# Interface mutations in an antibody Fv designed against a DUF4298 protein

The target is a bacterial DUF4298 domain-containing protein, and the sequence used here may represent a single domain of it. The site is mostly helical, combining aromatic side chains, an acidic loop and a helix face of mixed acidic, polar and hydrophobic character.

Target sequence: MEQAERIRQMEQRLEKASAATMELSAALDKYLDVQEAIKMLSDYYGSEDWKKDFADDEAGLLPSDLKRGVLSEDGIWNLLSDCQELNVRLREAITKM

Starting Fv: VH: QVQLQESGPGLVKPSETLSLTCTVSGFMNPFQRWHWVRQAPGKGLEWLGVIRASGSAYYNTPFTSRLTISVDTSKNQFSLKLSSVTAADTAVYYCARNTPNFDMHWGQGTLVTVSS VL: EIVLTQSPDFQSVTPKEKVTITCRASQSVRSKLHWYQQKPDQSPKLLIKHALILMSGIPSRFSGSGSGTDFTLTINSLEAEDAATYYCQQSLSYPWTFGQGTKLEIK

Folding the sequences together gives this model.
């Protein structure tokens, strides 16, 4: 009875920890996969091309059905800010383990 | 390194408008944010608001009816106007620049005294 | 609005001692919490960004820790030049807010 209860509790802990580990591993792979895209967005933001594309959007010269969140003032800014903060969190998590 | 310099009258009469300008060395671009912060004598720091190069601004709640922040990118300047001032608005006023990496740079500050 | 509460408000400290200043947020700011040093008649100086990152030119005796709601600034082996007021500040959301400040003096 008490042995079975101990084993059930340890099995539940194993299942929870294993699932969280796998989810984090998958999320980390996705984050690493987009690092080149983040760099390209960083280089584009505030460049001469971005300024021209932004001005053309404000003048109504771009196709009306074109998704253009990258031309907002905050779109790329928010991503870069969140990436910087997330990288700090990852560094801290490693040191606390 | 970017440099920021506050300028404007150091003395303002009650009920009038406090007006300050921050001159920025270098180019103002869309991925930078331009802030005003103040500090009353012997008190803590109080965030007033932020403006983007486009002129879009966000103001701290107590100031939404009295505060205007504006930008002139052709002069590399952004400005603060605070209307209907009282002695409670006496403070050192700082301008600051921020980036997505949180590279926060501050001006040296300018004291504005509200007095008759 | 996110309220930041520092502790202590004031501390008188002997040189070479370890100093700990805490900042508690009224709700999670993740790691968007920053520490400033301000000396009399000077503008605030950014010491640590994103809770943990020591800014270039800041002595290694300064360190930051924490995430979420509870943050700590540590000065290992205090030096006389560290006498100043220290502020935490969150950048998670507008309006940005500062802690009330912690004044450190040398005994």
């Amino acid at each position: 009875m008490e042995q079975a209860e101990r084993i059930r509790q340890m099995e539940q802990r194993l299942e929870k920890a294993s699932a969280a580990t796998m989810e984090l591993s998958a999320a980390l792979d996705k984050y690493l996969d987009v690092q080149e895209a983040i760099k390209m967005l960083s280089d584009y933001y505030g460049s001469e091309d971005w300024k021209k594309d932004f001005a053309d959007d404000e003048a109504g010269l771009l196709p009306s059905d074109l998704k253009r969140g990258v031309l907002s003032e905050d779109g790329i800014w928010n991503l870069l800010s969140d990436c910087q903060e997330l990288n700090v969190r990852l560094r801290e998590a490693i040191t606390k383990m | 390194q970017v440099q920021l310099q506050e300028s404007g009258p150091g003395l303002v009469k009650p009920s009038e408008t406090l007006s300050l300008t921050c001159t920025v060395s270098g180019f103002m671009n869309p991925f930078q944010r331009w802030h005003w912060v103040r500090q009353a004598p012997g008190k803590g720091l109080e965030w007033l608001g932020v403006i983007r190069a486009s002129g879009s601004a966000y103001y701290n709640t107590p100031f939404t009816s009295r505060l205007t922040i504006s930008v002139d990118t052709s002069k590399n300047q952004f400005s603060l106007k605070l209307s209907s001032v009282t002695a409670a608005d006496t403070a050192v006023y700082y301008c600051a620049r921020n980036t997505p990496n949180f590279d926060m740079h501050w001006g040296q500050g300018t004291l504005v005294t509200v007095s008759s | 609005e996110i309220v930041l509460t520092q502790s202590p408000d004031f501390q008188s400290v002997t040189p070479k001692e370890k100093v700990t200043i805490t900042c508690r947020a009224s709700q999670s700011v993740r790691s968007k919490l920053h520490w400033y040093q301000q000396k009399p008649d000077q503008s605030p100086k950014l010491l640590i960004k994103h809770a943990l990152i020591l800014m270039s030119g800041i002595p290694s005796r300064f360190s930051g820790s924490g995430s979420g709601t509870d943050f700590t600034l540590t000065i290992n082996s205090l030096e006389a030049e560290d006498a100043a007021t220290y502020y935490c500040q969150q950048s998670l959301s507008y309006p940005w807010t500062f802690g009330q400040g912690t004044k450190l003096e040398i005994k």

All structures and outcomes described here are computational predictions, and none has been measured experimentally. Binder residues carry the prefix H: or L: for the heavy or light chain, and target residues have no prefix. Numbering is sequential along each chain and follows no antibody scheme.

In the starting complex, the heavy chain covers Tyr45, Trp50, Trp77 and the loop residues Glu73 and Asp74. The light chain lies along the helix from Ser81 to Glu92. Each mutant is made from, and compared with, the best design so far, called the working design.

## The acidic loop and Trp77

It would seem that H:R33D, in CDR-H1, leaves predicted affinity for the target lower. H:Arg33 forms a salt bridge with Asp74, hydrogen-bonds to the Glu73 backbone and rests against Trp77, whereas the mutant cannot be placed reliably. The likely cause is that a short acid replaces a long cation beside an already negative loop.

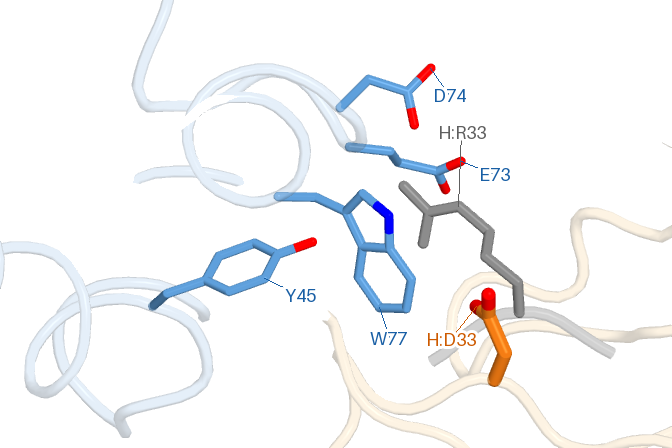
H:R33D beside target Tyr45, Glu73, Asp74 and Trp77, with the old side chain gray, the new one orange and target residues blue. Dashes in these pictures mark polar contacts in a single prediction; the discussion ignores those that don't recur across predictions.

If the binder undergoes H:P100R, in CDR-H3, its complex is predicted to form less readily. The proline ring sits against Trp77, Leu80 and Ser81, and no dependable arrangement emerges with arginine. A long, charged side chain probably fits poorly on this largely nonpolar patch.

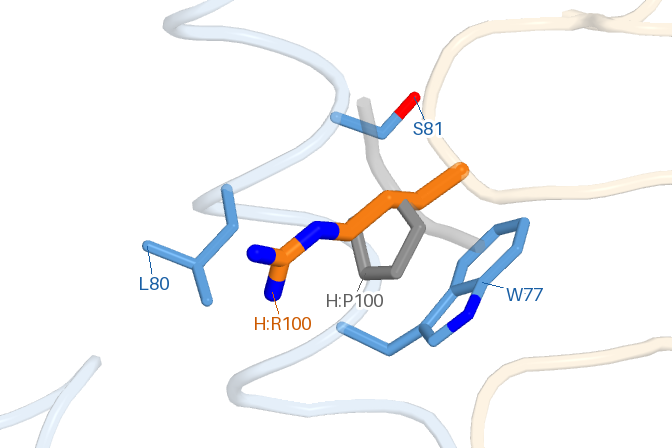
H:P100R beside target Trp77, Leu80 and Ser81.

For this binder, H:R33W hinders predicted binding. The mutant's position on the target is uncertain. Tryptophan could in principle replace arginine's contact with Trp77, but it cannot form the Asp74 salt bridge, which suggests that bulk alone is insufficient here.

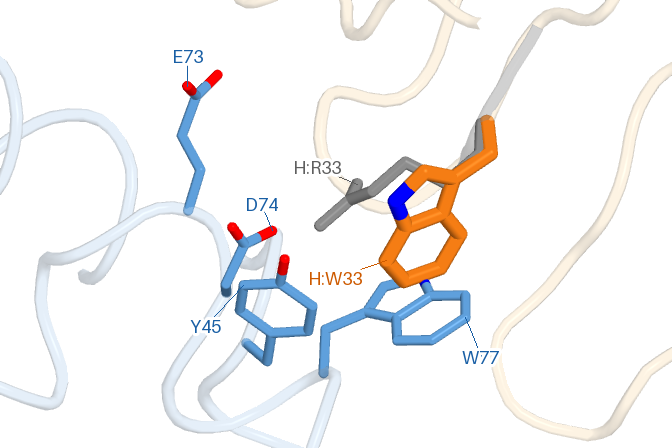
H:R33W, laid onto the working design's pose, beside target Tyr45, Glu73, Asp74 and Trp77.

H:P100G appears to leave computed affinity lower. Glycine removes the ring that meets Trp77, Leu80 and Ser81, and the resulting complex is poorly defined. Since both a larger and a smaller residue fare worse, proline probably contributes a compact fit, restraint of the loop backbone, or both.

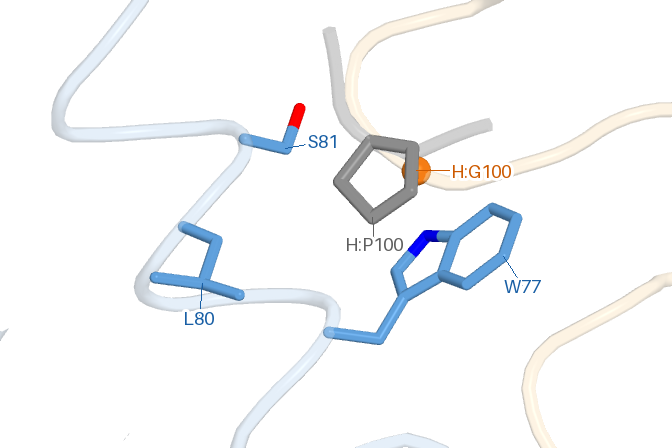
H:P100G beside target Trp77, Leu80 and Ser81.

With H:S54D, in CDR-H2, the complex is expected to form less readily. H:Ser54 lies against Glu73 and hydrogen-bonds to it through both backbone and side chain, while the mutant finds no clear placement. Aspartate exchanges a hydroxyl donor for a negative charge, which plausibly repels Glu73.

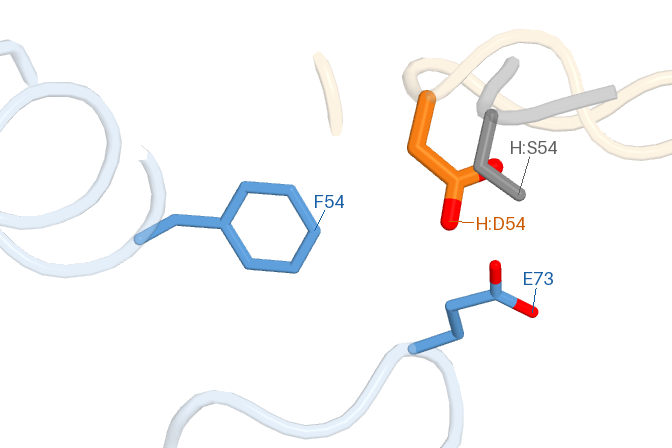
H:S54D beside target Phe54 and Glu73.

At the same position, H:S54T helps predicted binding. Threonine keeps the packing and side-chain hydrogen bond with Glu73, loses the backbone bond, and reaches Trp50 and Phe54. Elsewhere, H:Pro30 meets Gly46 and H:Phe31 meets Leu80, while L:His50 parts from Gln84. The added methyl group likely supplies nonpolar surface for the aromatic rings without bringing charge near Glu73. This mutant becomes the working design.

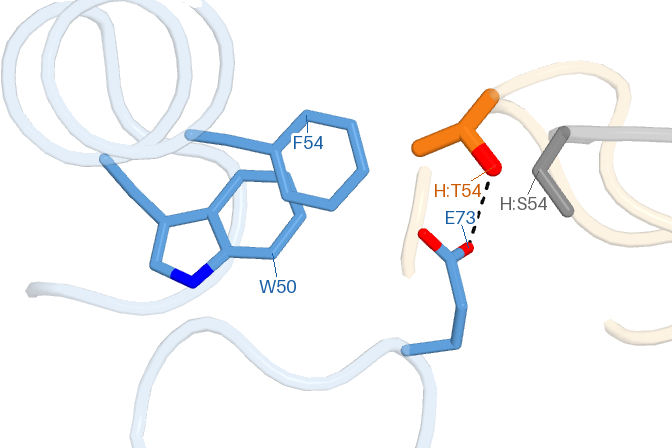
H:S54T beside target Trp50, Phe54 and Glu73.

It would seem that H:T99V, in CDR-H3, leaves modelled affinity lower. Threonine and the similarly shaped valine both only graze Trp77, but neighbouring H:Pro100 loses its contact with Ser81. Replacing the hydroxyl with a methyl group may therefore act indirectly, by shifting the loop.

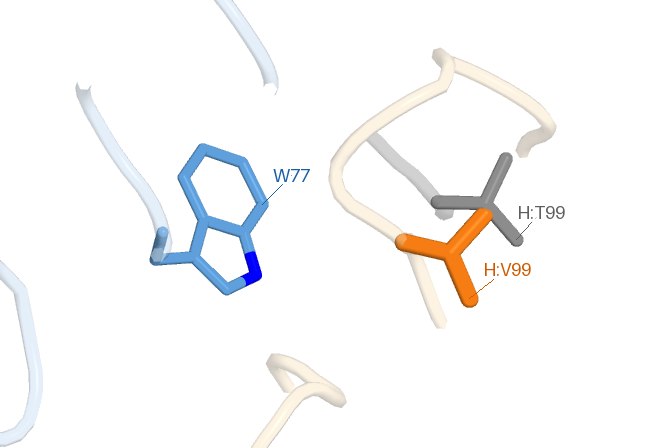
H:T99V beside target Trp77.

If the binder undergoes H:R33S, its complex is predicted to form far less readily. In the working design, arginine hydrogen-bonds to Tyr45 as well as engaging Glu73, Asp74 and Trp77. The mutant has no trustworthy placement, consistent with serine lacking the reach and charge to link these residues.

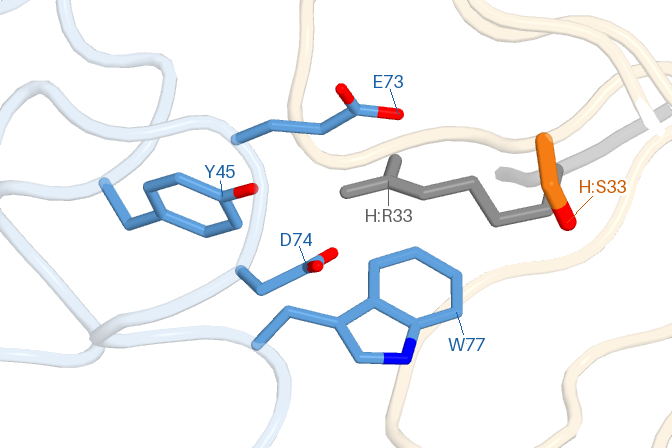
H:R33S beside target Tyr45, Glu73, Asp74 and Trp77.

## The flanks at Tyr45 and Val88

For this binder, H:P30N, in CDR-H1, helps computed binding. Proline touches only Gly46 in the working design, whereas asparagine hydrogen-bonds to the Tyr45 backbone and lies against Tyr45 and Trp50. Its amide offers a donor that proline lacks, and the new contacts apparently outweigh the loss of a hydrogen bond between the H:Phe31 backbone and Trp77. The working design is now H:S54T + H:P30N.

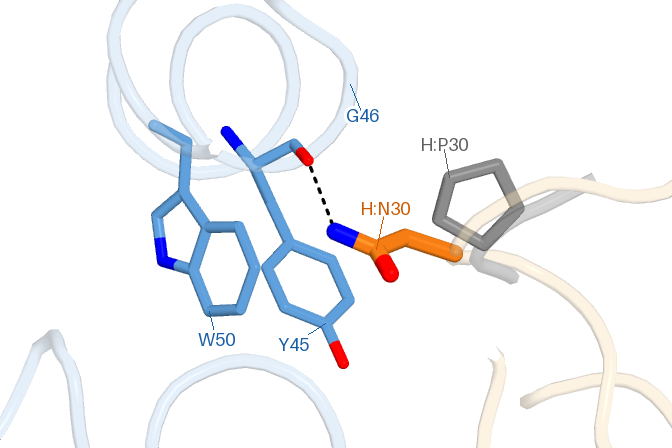
H:P30N beside target Tyr45, Gly46 and Trp50.

L:I53A, in CDR-L2, appears to leave predicted affinity higher. Alanine touches Val88 as isoleucine does, while L:Lys32 gains a salt bridge with Glu85 and L:His50 regains Gln84. The smaller side chain may let the light chain settle more closely against the helix. The mutation is carried into the working design.

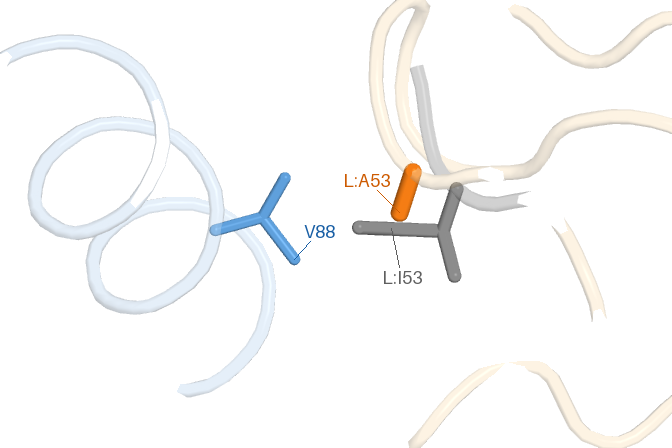
L:I53A beside target Val88.

## Salt bridges to the loop and helix

When H:R33S is made in this updated working design, the complex is expected to form less readily. Serine still touches Trp77 but loses the Asp74 salt bridge and the bond to the Glu73 backbone. H:Arg52 picks up hydrogen bonds to that backbone and to Tyr45, and the H:Asn30 backbone also bonds to Tyr45. These additions seem to compensate only in part.

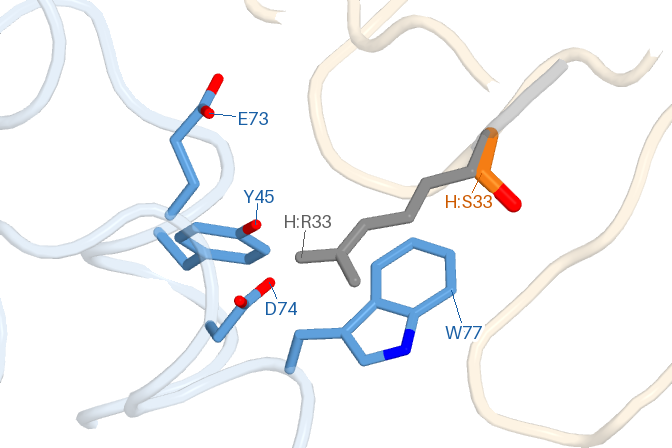
H:R33S in the updated design, beside target Tyr45, Glu73, Asp74 and Trp77.

L:K32S, in CDR-L1, is predicted to be roughly binding-neutral. Lysine hydrogen-bonds to Ser81 and pairs with Asp82 and Glu85. Serine offers only a hydrogen bond to Glu85, and L:Arg30 also stops packing against that residue. The contacts do not explain the tolerance, although salt bridges often yield little net energy when water competes for the charges. The working design keeps lysine.

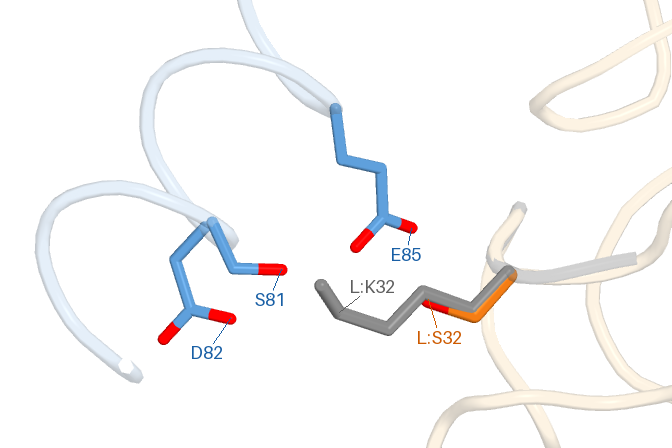
L:K32S beside target Ser81, Asp82 and Glu85.

## The helix face from Trp77 to Arg89

It would seem that H:N101T, in CDR-H3, leaves computed affinity about where it was. Both small polar residues rest against Gln84, and a lost contact between L:Ser31 and Arg89 has no evident cost. The mutation is not retained.

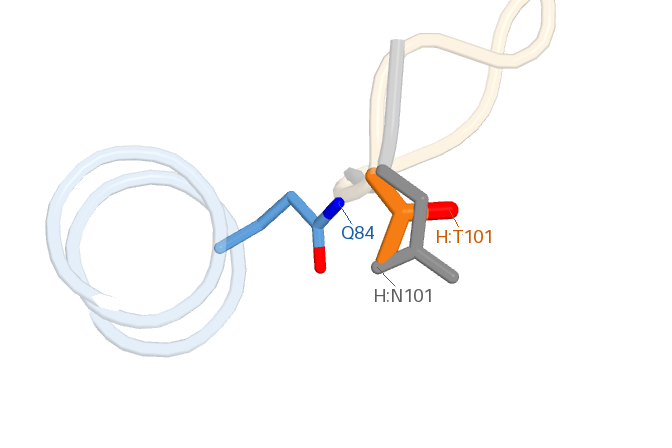
H:N101T beside target Gln84.

If the binder undergoes H:T99M, its complex is predicted to form about as readily. Methionine, like threonine, only brushes Trp77. Hydrogen bonds appear between the H:Phe31 backbone and Trp77 and between H:Arg33 and Tyr45, without clear benefit, so threonine stays. Because methionine also lacks a hydroxyl, loss of that group cannot alone explain the valine result.

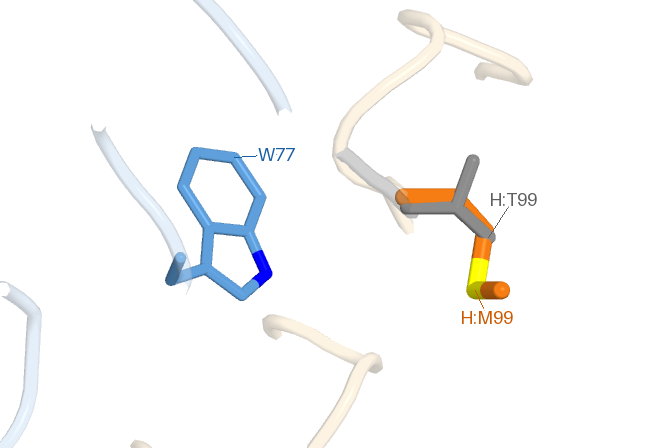
H:T99M beside target Trp77.

For this binder, L:S31H, in CDR-L1, is modelled as about binding-neutral. Histidine preserves serine's packing against Glu85 and Arg89 and its backbone hydrogen bond to Glu85, and H:Arg33 again reaches Tyr45. A bond made by the binder's main chain plausibly depends little on the side chain. Serine is kept.

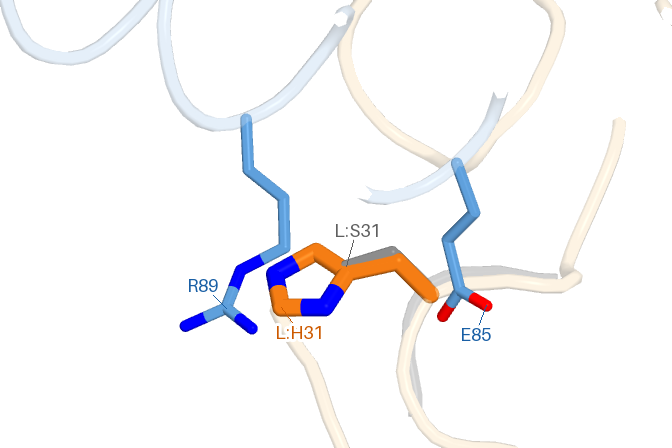
L:S31H beside target Glu85 and Arg89.

H:N101H appears to leave predicted affinity essentially unchanged. The imidazole ring takes over asparagine's contact with Gln84, and H:Arg33 gains the Tyr45 bond. There seems to be room for a larger residue but no reward for it, and the working design stands.

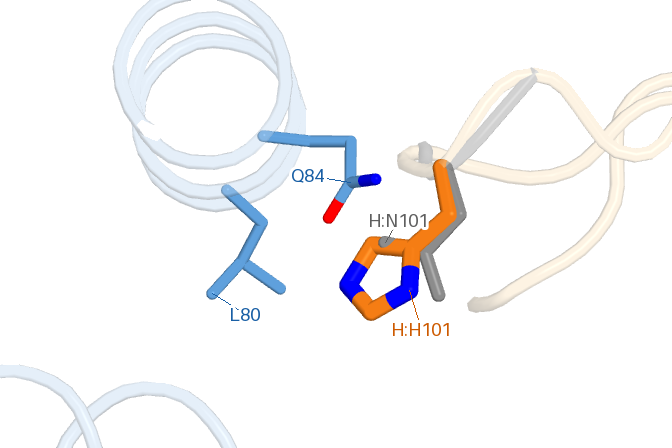
H:N101H beside target Leu80 and Gln84.

With H:N101D, the complex is expected to form about as readily. The Gln84 contact persists, and the bond from H:Arg33 to Tyr45 recurs. Aspartate may be tolerated here, unlike at heavy-chain positions 33 and 54, because its partner is uncharged. It is not carried forward.

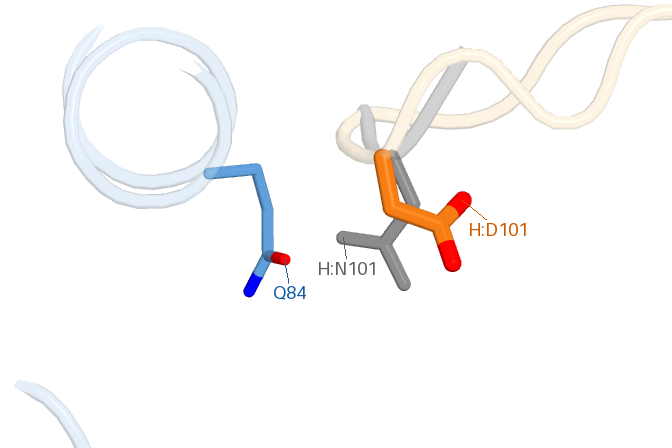
H:N101D beside target Gln84.

L:R30K, in CDR-L1, is computed to be close to binding-neutral. Arginine forms salt bridges with Asp82 and Glu85, while lysine pairs only with Asp82 but still lies against Glu85. Retaining the positive charge may be sufficient, and the working design keeps arginine.

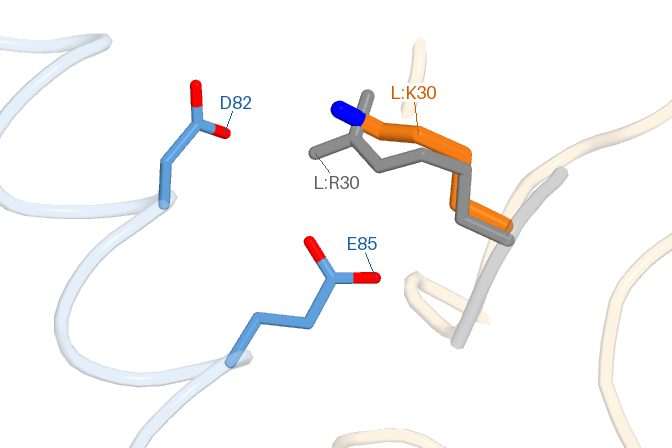
L:R30K beside target Asp82 and Glu85.

## The interface as a whole

The best design in the series is H:P30N + H:S54T + L:I53A. It is predicted to bind far better than the starting Fv, and its interface is modelled with confidence.

Final Fv: VH: QVQLQESGPGLVKPSETLSLTCTVSGFMNNFQRWHWVRQAPGKGLEWLGVIRATGSAYYNTPFTSRLTISVDTSKNQFSLKLSSVTAADTAVYYCARNTPNFDMHWGQGTLVTVSS VL: EIVLTQSPDFQSVTPKEKVTITCRASQSVRSKLHWYQQKPDQSPKLLIKHALALMSGIPSRFSGSGSGTDFTLTINSLEAEDAATYYCQQSLSYPWTFGQGTKLEIK

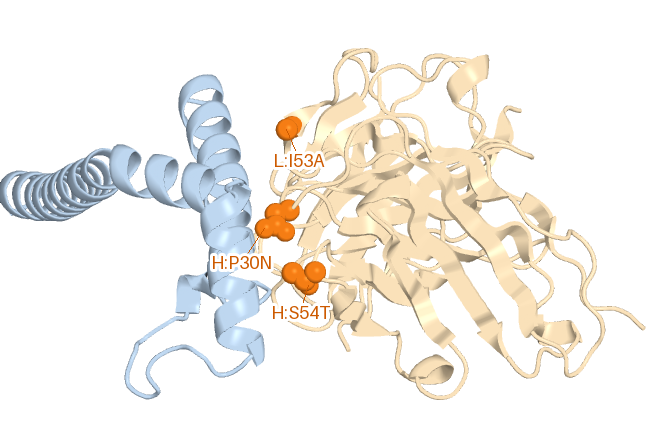
The whole final complex, with the target pale blue, the binder pale orange and the side chains that differ from the start as orange spheres.

The predictions favor a binder anchored by its heavy chain at the acidic loop and the adjoining aromatic residues. H:Arg33 supplies a long cation for Asp74, the Glu73 backbone and Trp77, supported by H:Arg52, which is not varied here. H:Pro100 supplies a compact, rigid ring for Trp77 and Leu80. Modestly sized, uncharged residues suit the aromatic patch: H:Asn30 bonds to the Tyr45 backbone, and H:Thr54 lies against Trp50 and Phe54, although its Glu73 bond is absent from the final model.

Along the helix, the predictions favor alanine over isoleucine at light-chain position 53, facing Val88. L:Arg30 and L:Lys32 complement Asp82 and Glu85, but individual salt bridges there appear dispensable, and L:Ser31 and H:Asn101 accept the polar alternatives tested. The changes to avoid, according to the models, are acidic side chains facing Glu73 and Asp74, replacement of H:Arg33 or H:Pro100, and valine in place of H:Thr99.